# Mutating a minibinder against a Kribbella helix-turn-helix protein

Target sequence: MSELERTRLEDLLGEPLIAPDPLIDVKQAAAVLGLTPSAVRSLLRSGVLPHEEPADGRRPTRTMRLAQVLAWAKEPSRITVAVAAGILGESATAVHRLTAVRLLNWYGGLLPLDRGEVEKLVTRRRDWLTLAEAASALRVSPEEVHDLLRSGALTHTSDVSRPVDQEQLPRSV

Starting binder sequence: SEMQAIAERIQAGNLNGEEIEDLYREIEQLYEEGELDDDEVDELDDVFAEYRVAKAEYEEREAAQ

Structure prediction before any mutation:
Amino acid sequence: MSELERTRLEDLLGEPLIAPDPLIDVKQAAAVLGLTPSAVRSLLRSGVLPHEEPADGRRPTRTMRLAQVLAWAKEPSRITVAVAAGILGESATAVHRLTAVRLLNWYGGLLPLDRGEVEKLVTRRRDWLTLAEAASALRVSPEEVHDLLRSGALTHTSDVSRPVDQEQLPRSV
Amino acid sequence: SEMQAIAERIQAGNLNGEEIEDLYREIEQLYEEGELDDDEVDELDDVFAEYRVAKAEYEEREAAQ
Repeated sequence: MSELERTRLEDLLGEPLIAPDPLIDVKQAAAVLGLTPSAVRSLLRSGVLPHEEPADGRRPTRTMRLAQVLAWAKEPSRITVAVAAGILGESATAVHRLTAVRLLNWYGGLLPLDRGEVEKLVTRRRDWLTLAEAASALRVSPEEVHDLLRSGALTHTSDVSRPVDQEQLPRSV
Repeated sequence: SEMQAIAERIQAGNLNGEEIEDLYREIEQLYEEGELDDDEVDELDDVFAEYRVAKAEYEEREAAQ
């Protein structure tokens, strides 16, 4: 890292960079990413941006590793709802529902979604089974799978069209 | 509370794009001033998300007429 790059990073953080990979807070991450603090909080809440968990339930202010924030920053690609809908094969309304259930982050503005996050969701959705696929895996009817979801015996994904994460299914049923 | 007053404005509906931008700016200012904590901002983000879904659903119905 050059002295110029170091100086610029210290200006964004508002403090000297003494440790090579310090913990930083939401405001510092927002400055580094060129996002609002609200957008960074959305990244943390969704788990897209990793953070350190508090050991005692206290709410710490510095929870993000600088290196992970910088790695995320290298590939930002903000897109419209319409483009995200096209990538997912969904309606614009469905994209908004995905943001409401926190499967996608909402960054606001003219380009409120991130293409990388949308493409990762496409990949994640492959591990989520349709009702019919889950019924086959469990060797029950689709109606029985629906009943299991309603009762809480199976945990519903936030994606209505692919409601069953295969991770919760037994291996040899 | 400040969070409840903002949530009621969003839930009342009929916000245009400028009003939405003004509310985001007000939320960030209140957060910077310590009048909103992280949990309250997160709750307001959820309220905004539900507003966006309702608006998109409404617009789809109107376009289908």

The target is a helix-turn-helix domain-containing protein from Kribbella, possibly a single domain of it. The site has two positively charged patches, one around Lys27, Pro37, Arg41 and Arg45, the other around Thr93, His96, Arg97 and Arg102. The 65-residue binder meets the first with helix 2 and spans both with helix 3.

All structures and outcomes here are computed predictions, not measurements. Mutations are always in the binder, and each round is made from, and compared with, the best design so far.

## Round 1: Glu28Asp + Arg52Lys

In helix 2, Glu28 rests on the target's Pro37 and forms a salt bridge with Arg41. In helix 3, Arg52 lies against target His96 and Trp106 and hydrogen-bonds to Thr99.

The variant is predicted to bind far worse and is dropped. It has no reliable pose. Both charges are preserved, so reach or shape may matter: lysine, for instance, lacks arginine's flat guanidinium group.

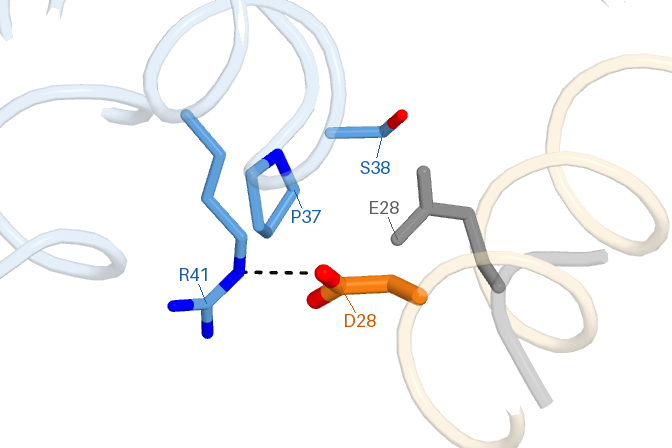
Glu28Asp beside target Pro37, Ser38 and Arg41, with the old side chain gray, the new one orange and target residues blue. The close-ups each come from a single predicted structure, whose polar contacts are dashed; the discussion ignores those that don't recur across predictions.

## Round 2: Asp38Glu + Asp39Tyr

Early in helix 3, Asp38 grazes the target's Arg59, while Asp39 has no lasting partner.

Predicted affinity is about the same, and the starting design stays. Neither new side chain settles on the target, and binder Tyr31 slips off Arg41. Both positions seem peripheral in this pose.

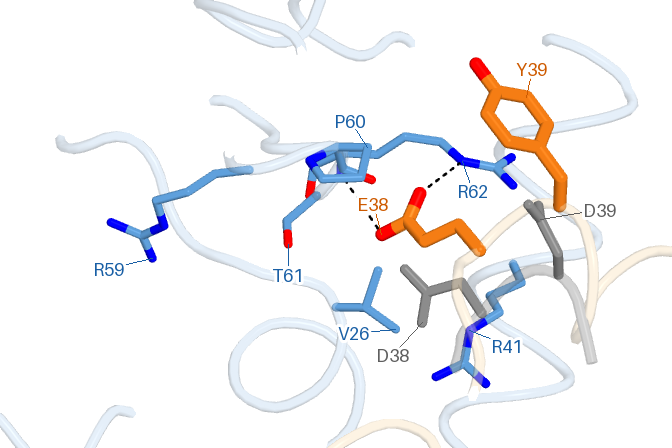
Asp38Glu + Asp39Tyr near target Arg59, Pro60, Thr61 and Arg62.

## Round 3: Asp42Ile

Asp42, in helix 3, leans on the target's Arg45.

Predicted binding hardly changes, so the mutation is not kept. Ile42 preserves that packing and adds a backbone hydrogen bond with target Arg102. The negative charge appears dispensable at this stage.

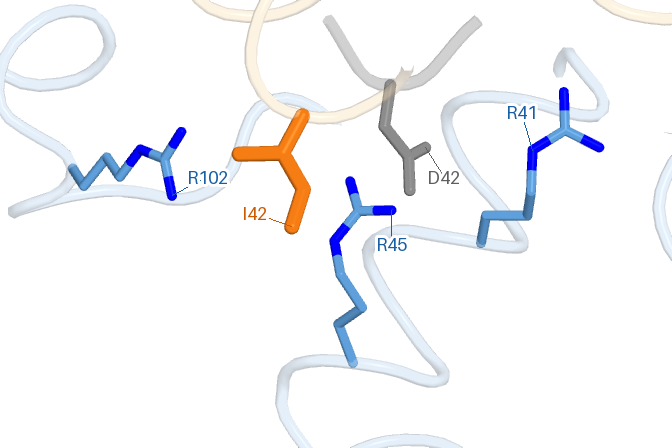
Asp42Ile among target Arg41, Arg45 and Arg102.

## Round 4: Val41Tyr + Glu50Trp

Both sit in helix 3, where Val41 touches the target's Arg41 and Glu50 just reaches Ala100.

The pair leaves predicted affinity roughly level and is set aside. Trp50 covers target Ala100 and Val101, but Tyr41 only brushes Arg45. Binder Asp42 leaves Arg45, and Asp45 trades target Ser38 and Arg45 for Arg102. Gains and losses may cancel.

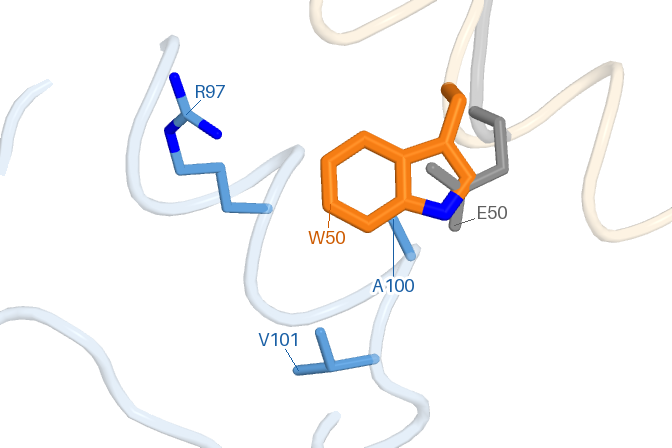
Glu50Trp beside target Arg97, Ala100 and Val101.

## Round 5: Tyr24Ser + Ala56Ser

Tyr24, in helix 2, makes glancing contact with the target's Trp106. Ala56, in helix 3, nestles against target Thr93 and His96.

Together they are predicted to boost binding greatly, giving a new best design so far. Ser56 keeps alanine's packing and hydrogen-bonds to the side chain and backbone of Thr93. Ser24 has no stable contact, and binder Tyr31 leaves Arg41. A small hydroxyl beside Thr93 is a plausible explanation, though removing the bulky Tyr24 could also contribute.

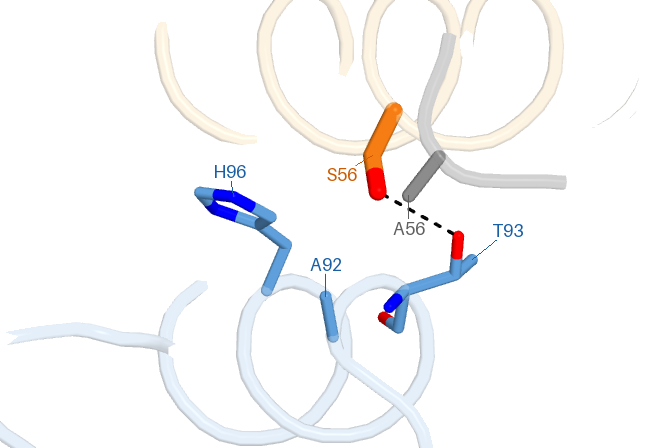
Ala56Ser beside target Ala92, Thr93 and His96.

## Round 6: Asp37Thr

Asp37 sits in the loop before helix 3, with no persistent target contact.

Predicted affinity is lower, and Asp37 stays. Thr37 finds no partner either, so the contacts do not explain the loss.

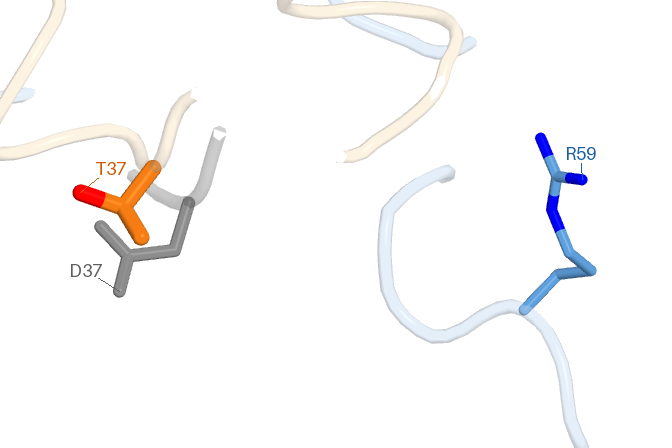
Asp37Thr near target Arg59.

## Round 7: Tyr31Trp

Tyr31, in helix 2, now only skims the target's Thr61.

This variant is predicted to bind better and becomes the best design so far. Trp31 packs against target Val26 and Pro37, and binder Glu57 gains a backbone hydrogen bond with Thr93. The broader indole ring probably covers nonpolar surface that tyrosine leaves open.

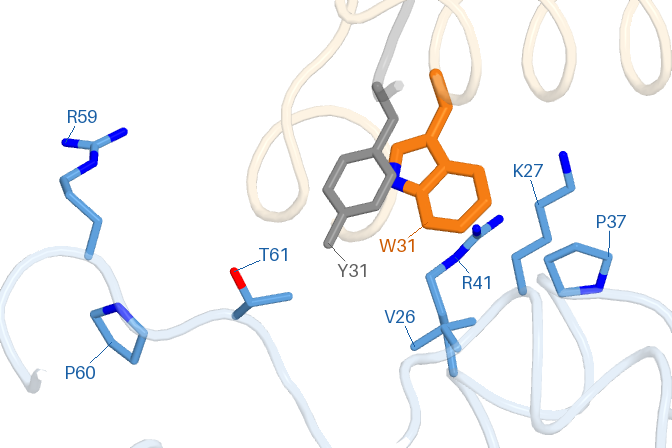
Tyr31Trp near target Val26, Lys27, Pro37 and Thr61.

## Round 8: Asp42Tyr

Asp42 currently has packing and a backbone hydrogen bond with the target's Arg45, plus a salt bridge with Arg62.

The mutation is predicted to diminish binding sharply and is discarded. Tyr42 holds on to Arg45 and also touches target Arg41, but cannot form the salt bridge. Since isoleucine is tolerated in the earlier background, ring bulk may matter alongside the lost charge.

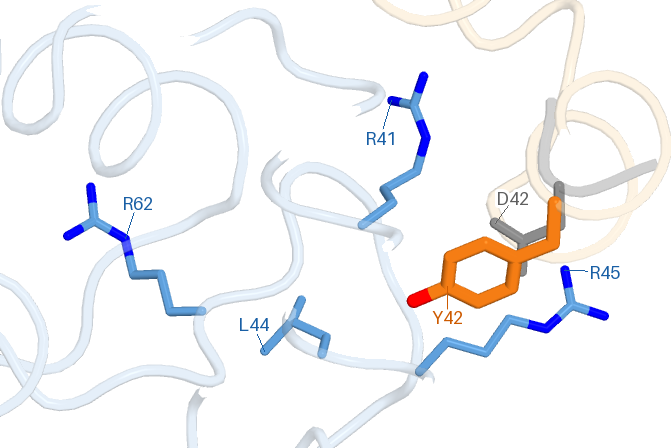
Asp42Tyr among target Arg41, Leu44, Arg45 and Arg62.

## Round 9: Glu28Arg + Glu57Ser

Glu28 pairs with the target's Arg41. Glu57, in helix 3, pairs with target Arg97 and meets Thr93 through packing and a backbone hydrogen bond.

Predicted affinity is much lower, and neither mutation is kept. No dependable pose emerges. Acids are removed at both patches and an arginine faces Arg41, which likely spoils the charge match.

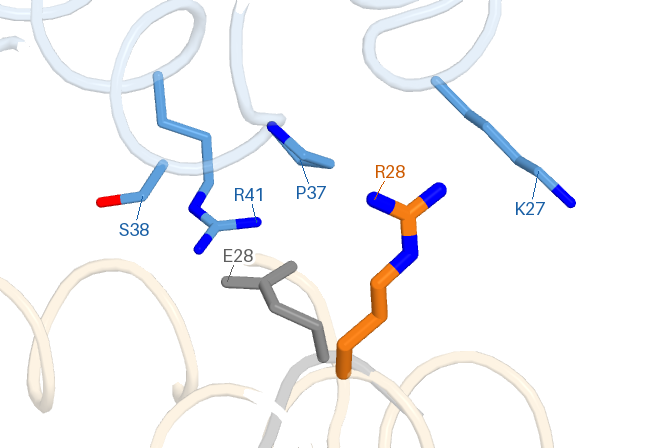
Glu28Arg, overlaid on the earlier pose, near target Lys27, Pro37 and Arg41.

## Round 10: Asp42Lys + Asp45Glu

Asp42 engages the target's Arg45 and Arg62, while Asp45, a turn further along helix 3, forms a salt bridge with Arg41.

The variant is predicted to bind worse and is dropped. Lys42 contacts target Arg102, bringing like charges together, and Glu45 swaps its salt bridge for a hydrogen bond to Ser38. Binder Glu28 and Val41 also lose Arg41, and Trp31 loses Val26. Repulsion and a looser hold on Arg41 may both contribute.

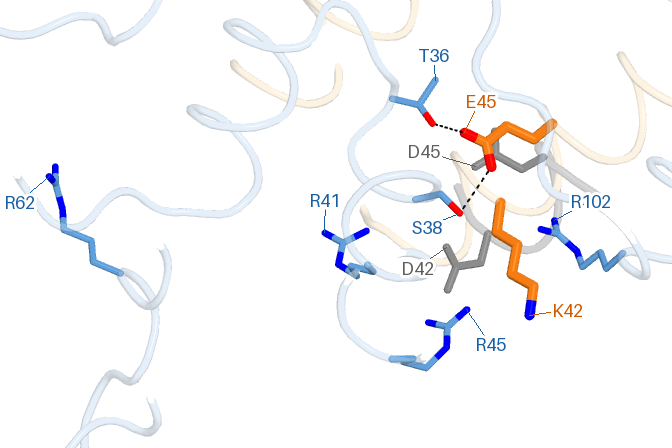
Asp42Lys + Asp45Glu near target Ser38, Arg41, Arg45, Arg62 and Arg102.

## Round 11: Trp31Leu + Val53Gln

Trp31 covers the target's Val26 and Pro37. Val53, in helix 3, sits against target His96 and Arg97.

Predicted binding is far worse, so both original residues remain. The pose becomes uncertain. Leucine offers less surface and glutamine is more polar than valine, so packing could suffer at either patch.

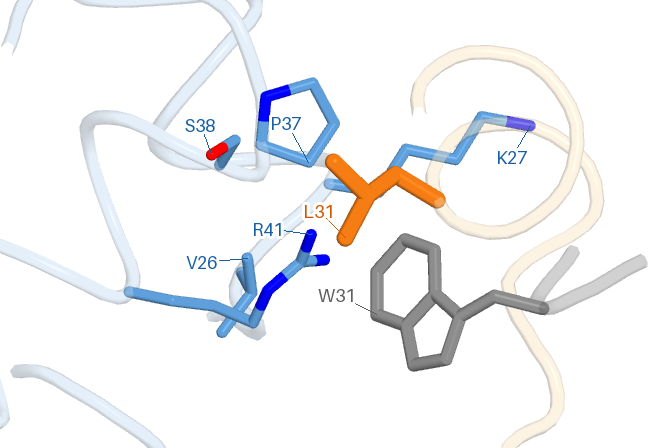
Trp31Leu, overlaid on the earlier pose, near target Val26, Lys27 and Pro37.

## Round 12: Glu28Gln + Glu32Thr

These helix 2 glutamates form salt bridges with the target, Glu28 with Arg41 and Glu32 with Lys27.

Neutralizing both is predicted to diminish binding, and the pair is not kept. The binder shifts: Gln28 touches target Leu35 and hydrogen-bonds to the Gly34 backbone, while Thr32 has no regular partner. Binder Val41 and Asp42 leave Arg41 and Arg45, respectively. The acids probably help position helix 2.

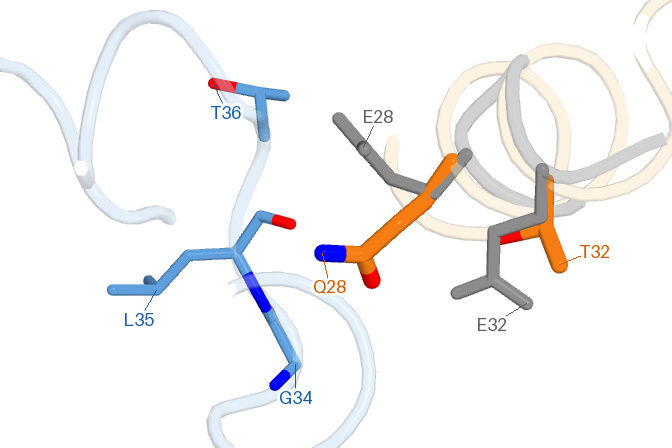
Glu28Gln + Glu32Thr, with the old binder overlaid on the new pose, near target Gly34, Leu35 and Thr36.

## Round 13: Glu60Tyr

Late in helix 3, Glu60 hydrogen-bonds to the side chain and backbone of the target's Thr93.

Predicted affinity is far lower, and Glu60 stays. This mutation alone leaves no trustworthy pose, suggesting that a bulky phenol cannot replace the carboxylate's hydrogen bonds.

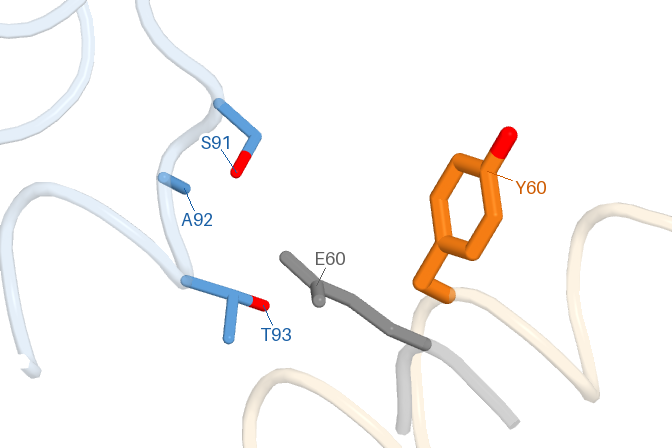
Glu60Tyr near target Ser91, Ala92 and Thr93.

## Round 14: Glu57Tyr

Glu57 lies against the target's Thr93 and pairs with Arg97.

The variant is predicted to bind much worse and is discarded. Tyr57 retains the backbone hydrogen bond with Thr93 but loses the packing and salt bridge. As with serine in round 9, the missing charge opposite Arg97 is a likely cause.

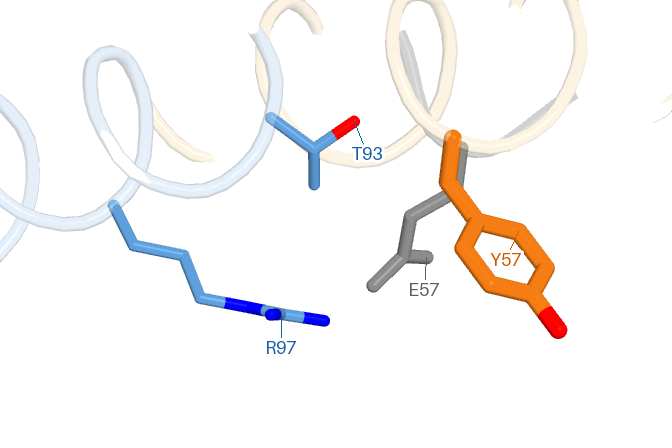
Glu57Tyr beside target Thr93 and Arg97.

## Round 15: Glu32Asp + Val41Ala

Glu32 packs and forms a salt bridge with the target's Lys27, and Val41 rests on target Arg41.

Predicted binding is essentially unchanged, as is the best design so far. Both shorter side chains keep their contacts, while binder Asp39 and Asp42 gain salt bridges with Arg62 and Arg41, respectively. Exact length seems unimportant at these two positions.

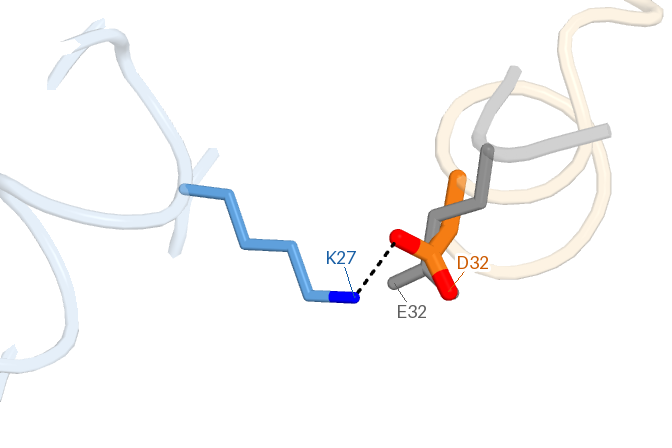
Glu32Asp beside target Lys27.

## Round 16: Glu32Arg + Glu57Phe

Glu32 and Glu57 balance the charges of the target's Lys27 and Arg97, respectively.

The pair is predicted to diminish binding severely and is dropped. Arg32 makes no lasting contact, and Phe57 keeps only the backbone hydrogen bond with target Thr93. Binder Glu28 and Val41 let go of Arg41, and Trp31 of Val26. Given round 14, losing Glu57 could suffice, so the cost of Arg32 is unclear.

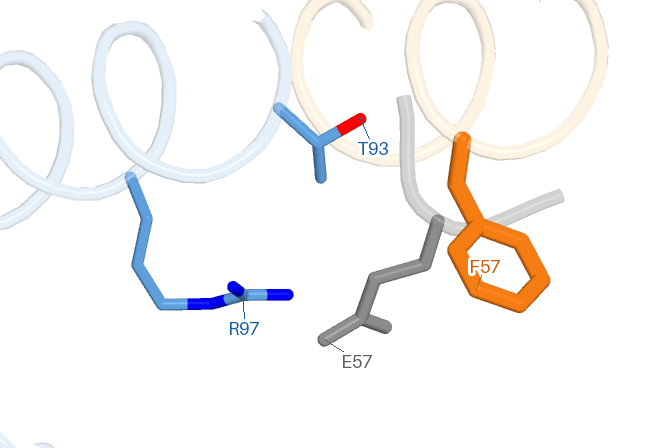
Glu57Phe beside target Thr93 and Arg97.

## Round 17: Asp38Asn + Arg52Phe

Asp38 now forms a salt bridge with the target's Arg62. Arg52 still contacts target His96, Thr99 and Trp106.

Predicted affinity is much lower, and neither mutation is carried forward. The binder has no well-defined pose. Asparagine lacks the charge for Arg62, and phenylalanine cannot hydrogen-bond to Thr99. With round 1, this points to Arg52, though it is never mutated alone.

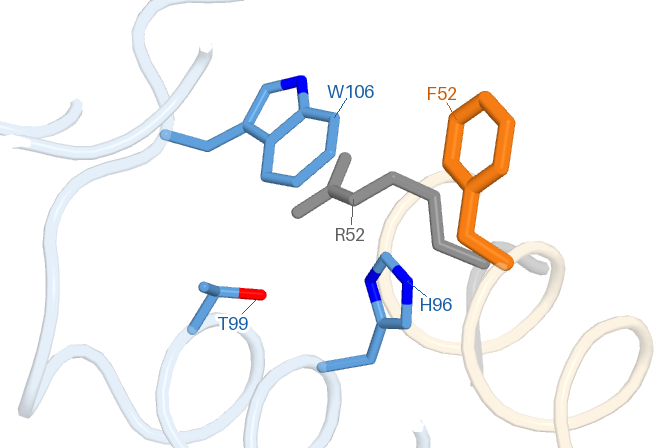
Arg52Phe, overlaid on the earlier pose, near target His96, Thr99 and Trp106.

## Round 18: Met3Phe + Glu28Asp

Met3, in helix 1, has no regular target contact. Glu28 pairs with the target's Arg41.

The variant is predicted to bind better and is kept. Asp28 preserves the salt bridge and packs against target Pro37, while binder Glu21 gains a hydrogen bond to the Gly109 backbone. Phe3 makes no stable contact. The shorter acid may seat helix 2 more snugly, but an indirect effect of Phe3 is possible. The result also casts suspicion on Arg52Lys in round 1, although the background differs.

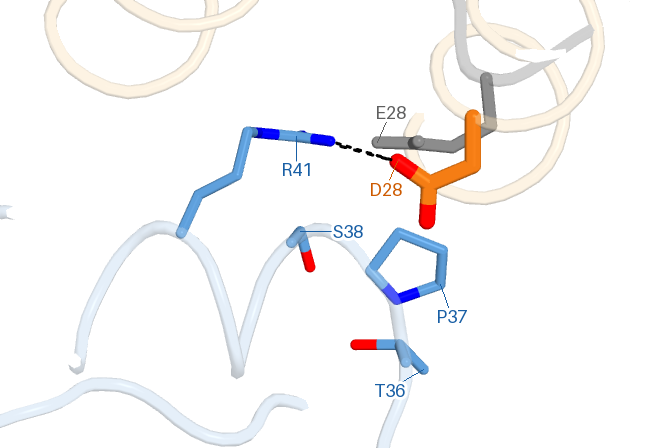
Glu28Asp near target Thr36, Pro37, Ser38 and Arg41.

## The best design

Final binder sequence: SEFQAIAERIQAGNLNGEEIEDLSREIDQLWEEGELDDDEVDELDDVFAEYRVAKSEYEEREAAQ

The round 18 design is best overall, carrying Met3Phe + Tyr24Ser + Glu28Asp + Tyr31Trp + Ala56Ser. It is predicted to bind far better than the starting design, with a confidently modelled interface.

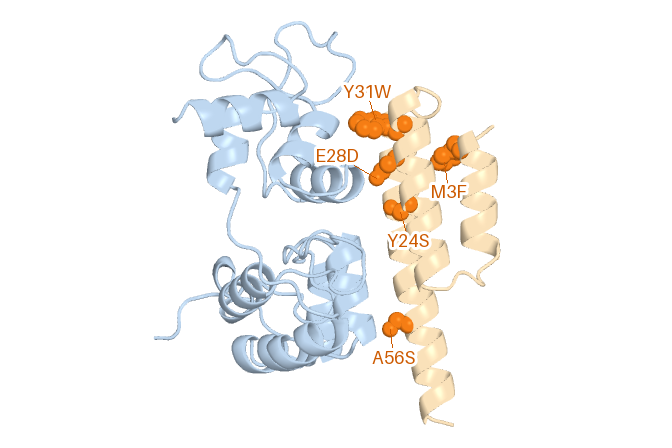
The final complex, with the target pale blue, the binder pale orange and the mutated side chains as orange spheres.

## What this target wants

The predictions favor an acidic binder face with close packing at both patches. Around target Thr93 and Arg97, the clearest preferences are for binder Glu57 and Glu60, each costly to replace with tyrosine. Ser56 adds hydrogen bonds to Thr93, Val53 supplies compact packing, and Arg52 appears to suit His96, Thr99 and Trp106, though these three are tested only in paired mutations.

At the other patch, the predictions favor binder Trp31 over target Val26 and Pro37, an acid at 28 facing Arg41, and either acid at 32 facing Lys27. Binder Asp42, Asp45 and Asp46 pair with target Arg62, Arg41, and Arg45 and Arg102, respectively. Valine or alanine fits at binder position 41.

They disfavor aromatic rings at binder positions 42, 57 and 60, and threonine in place of Asp37. Every variant with a new positive charge at 28, 32 or 42 is also predicted to bind worse, though each carries a second mutation.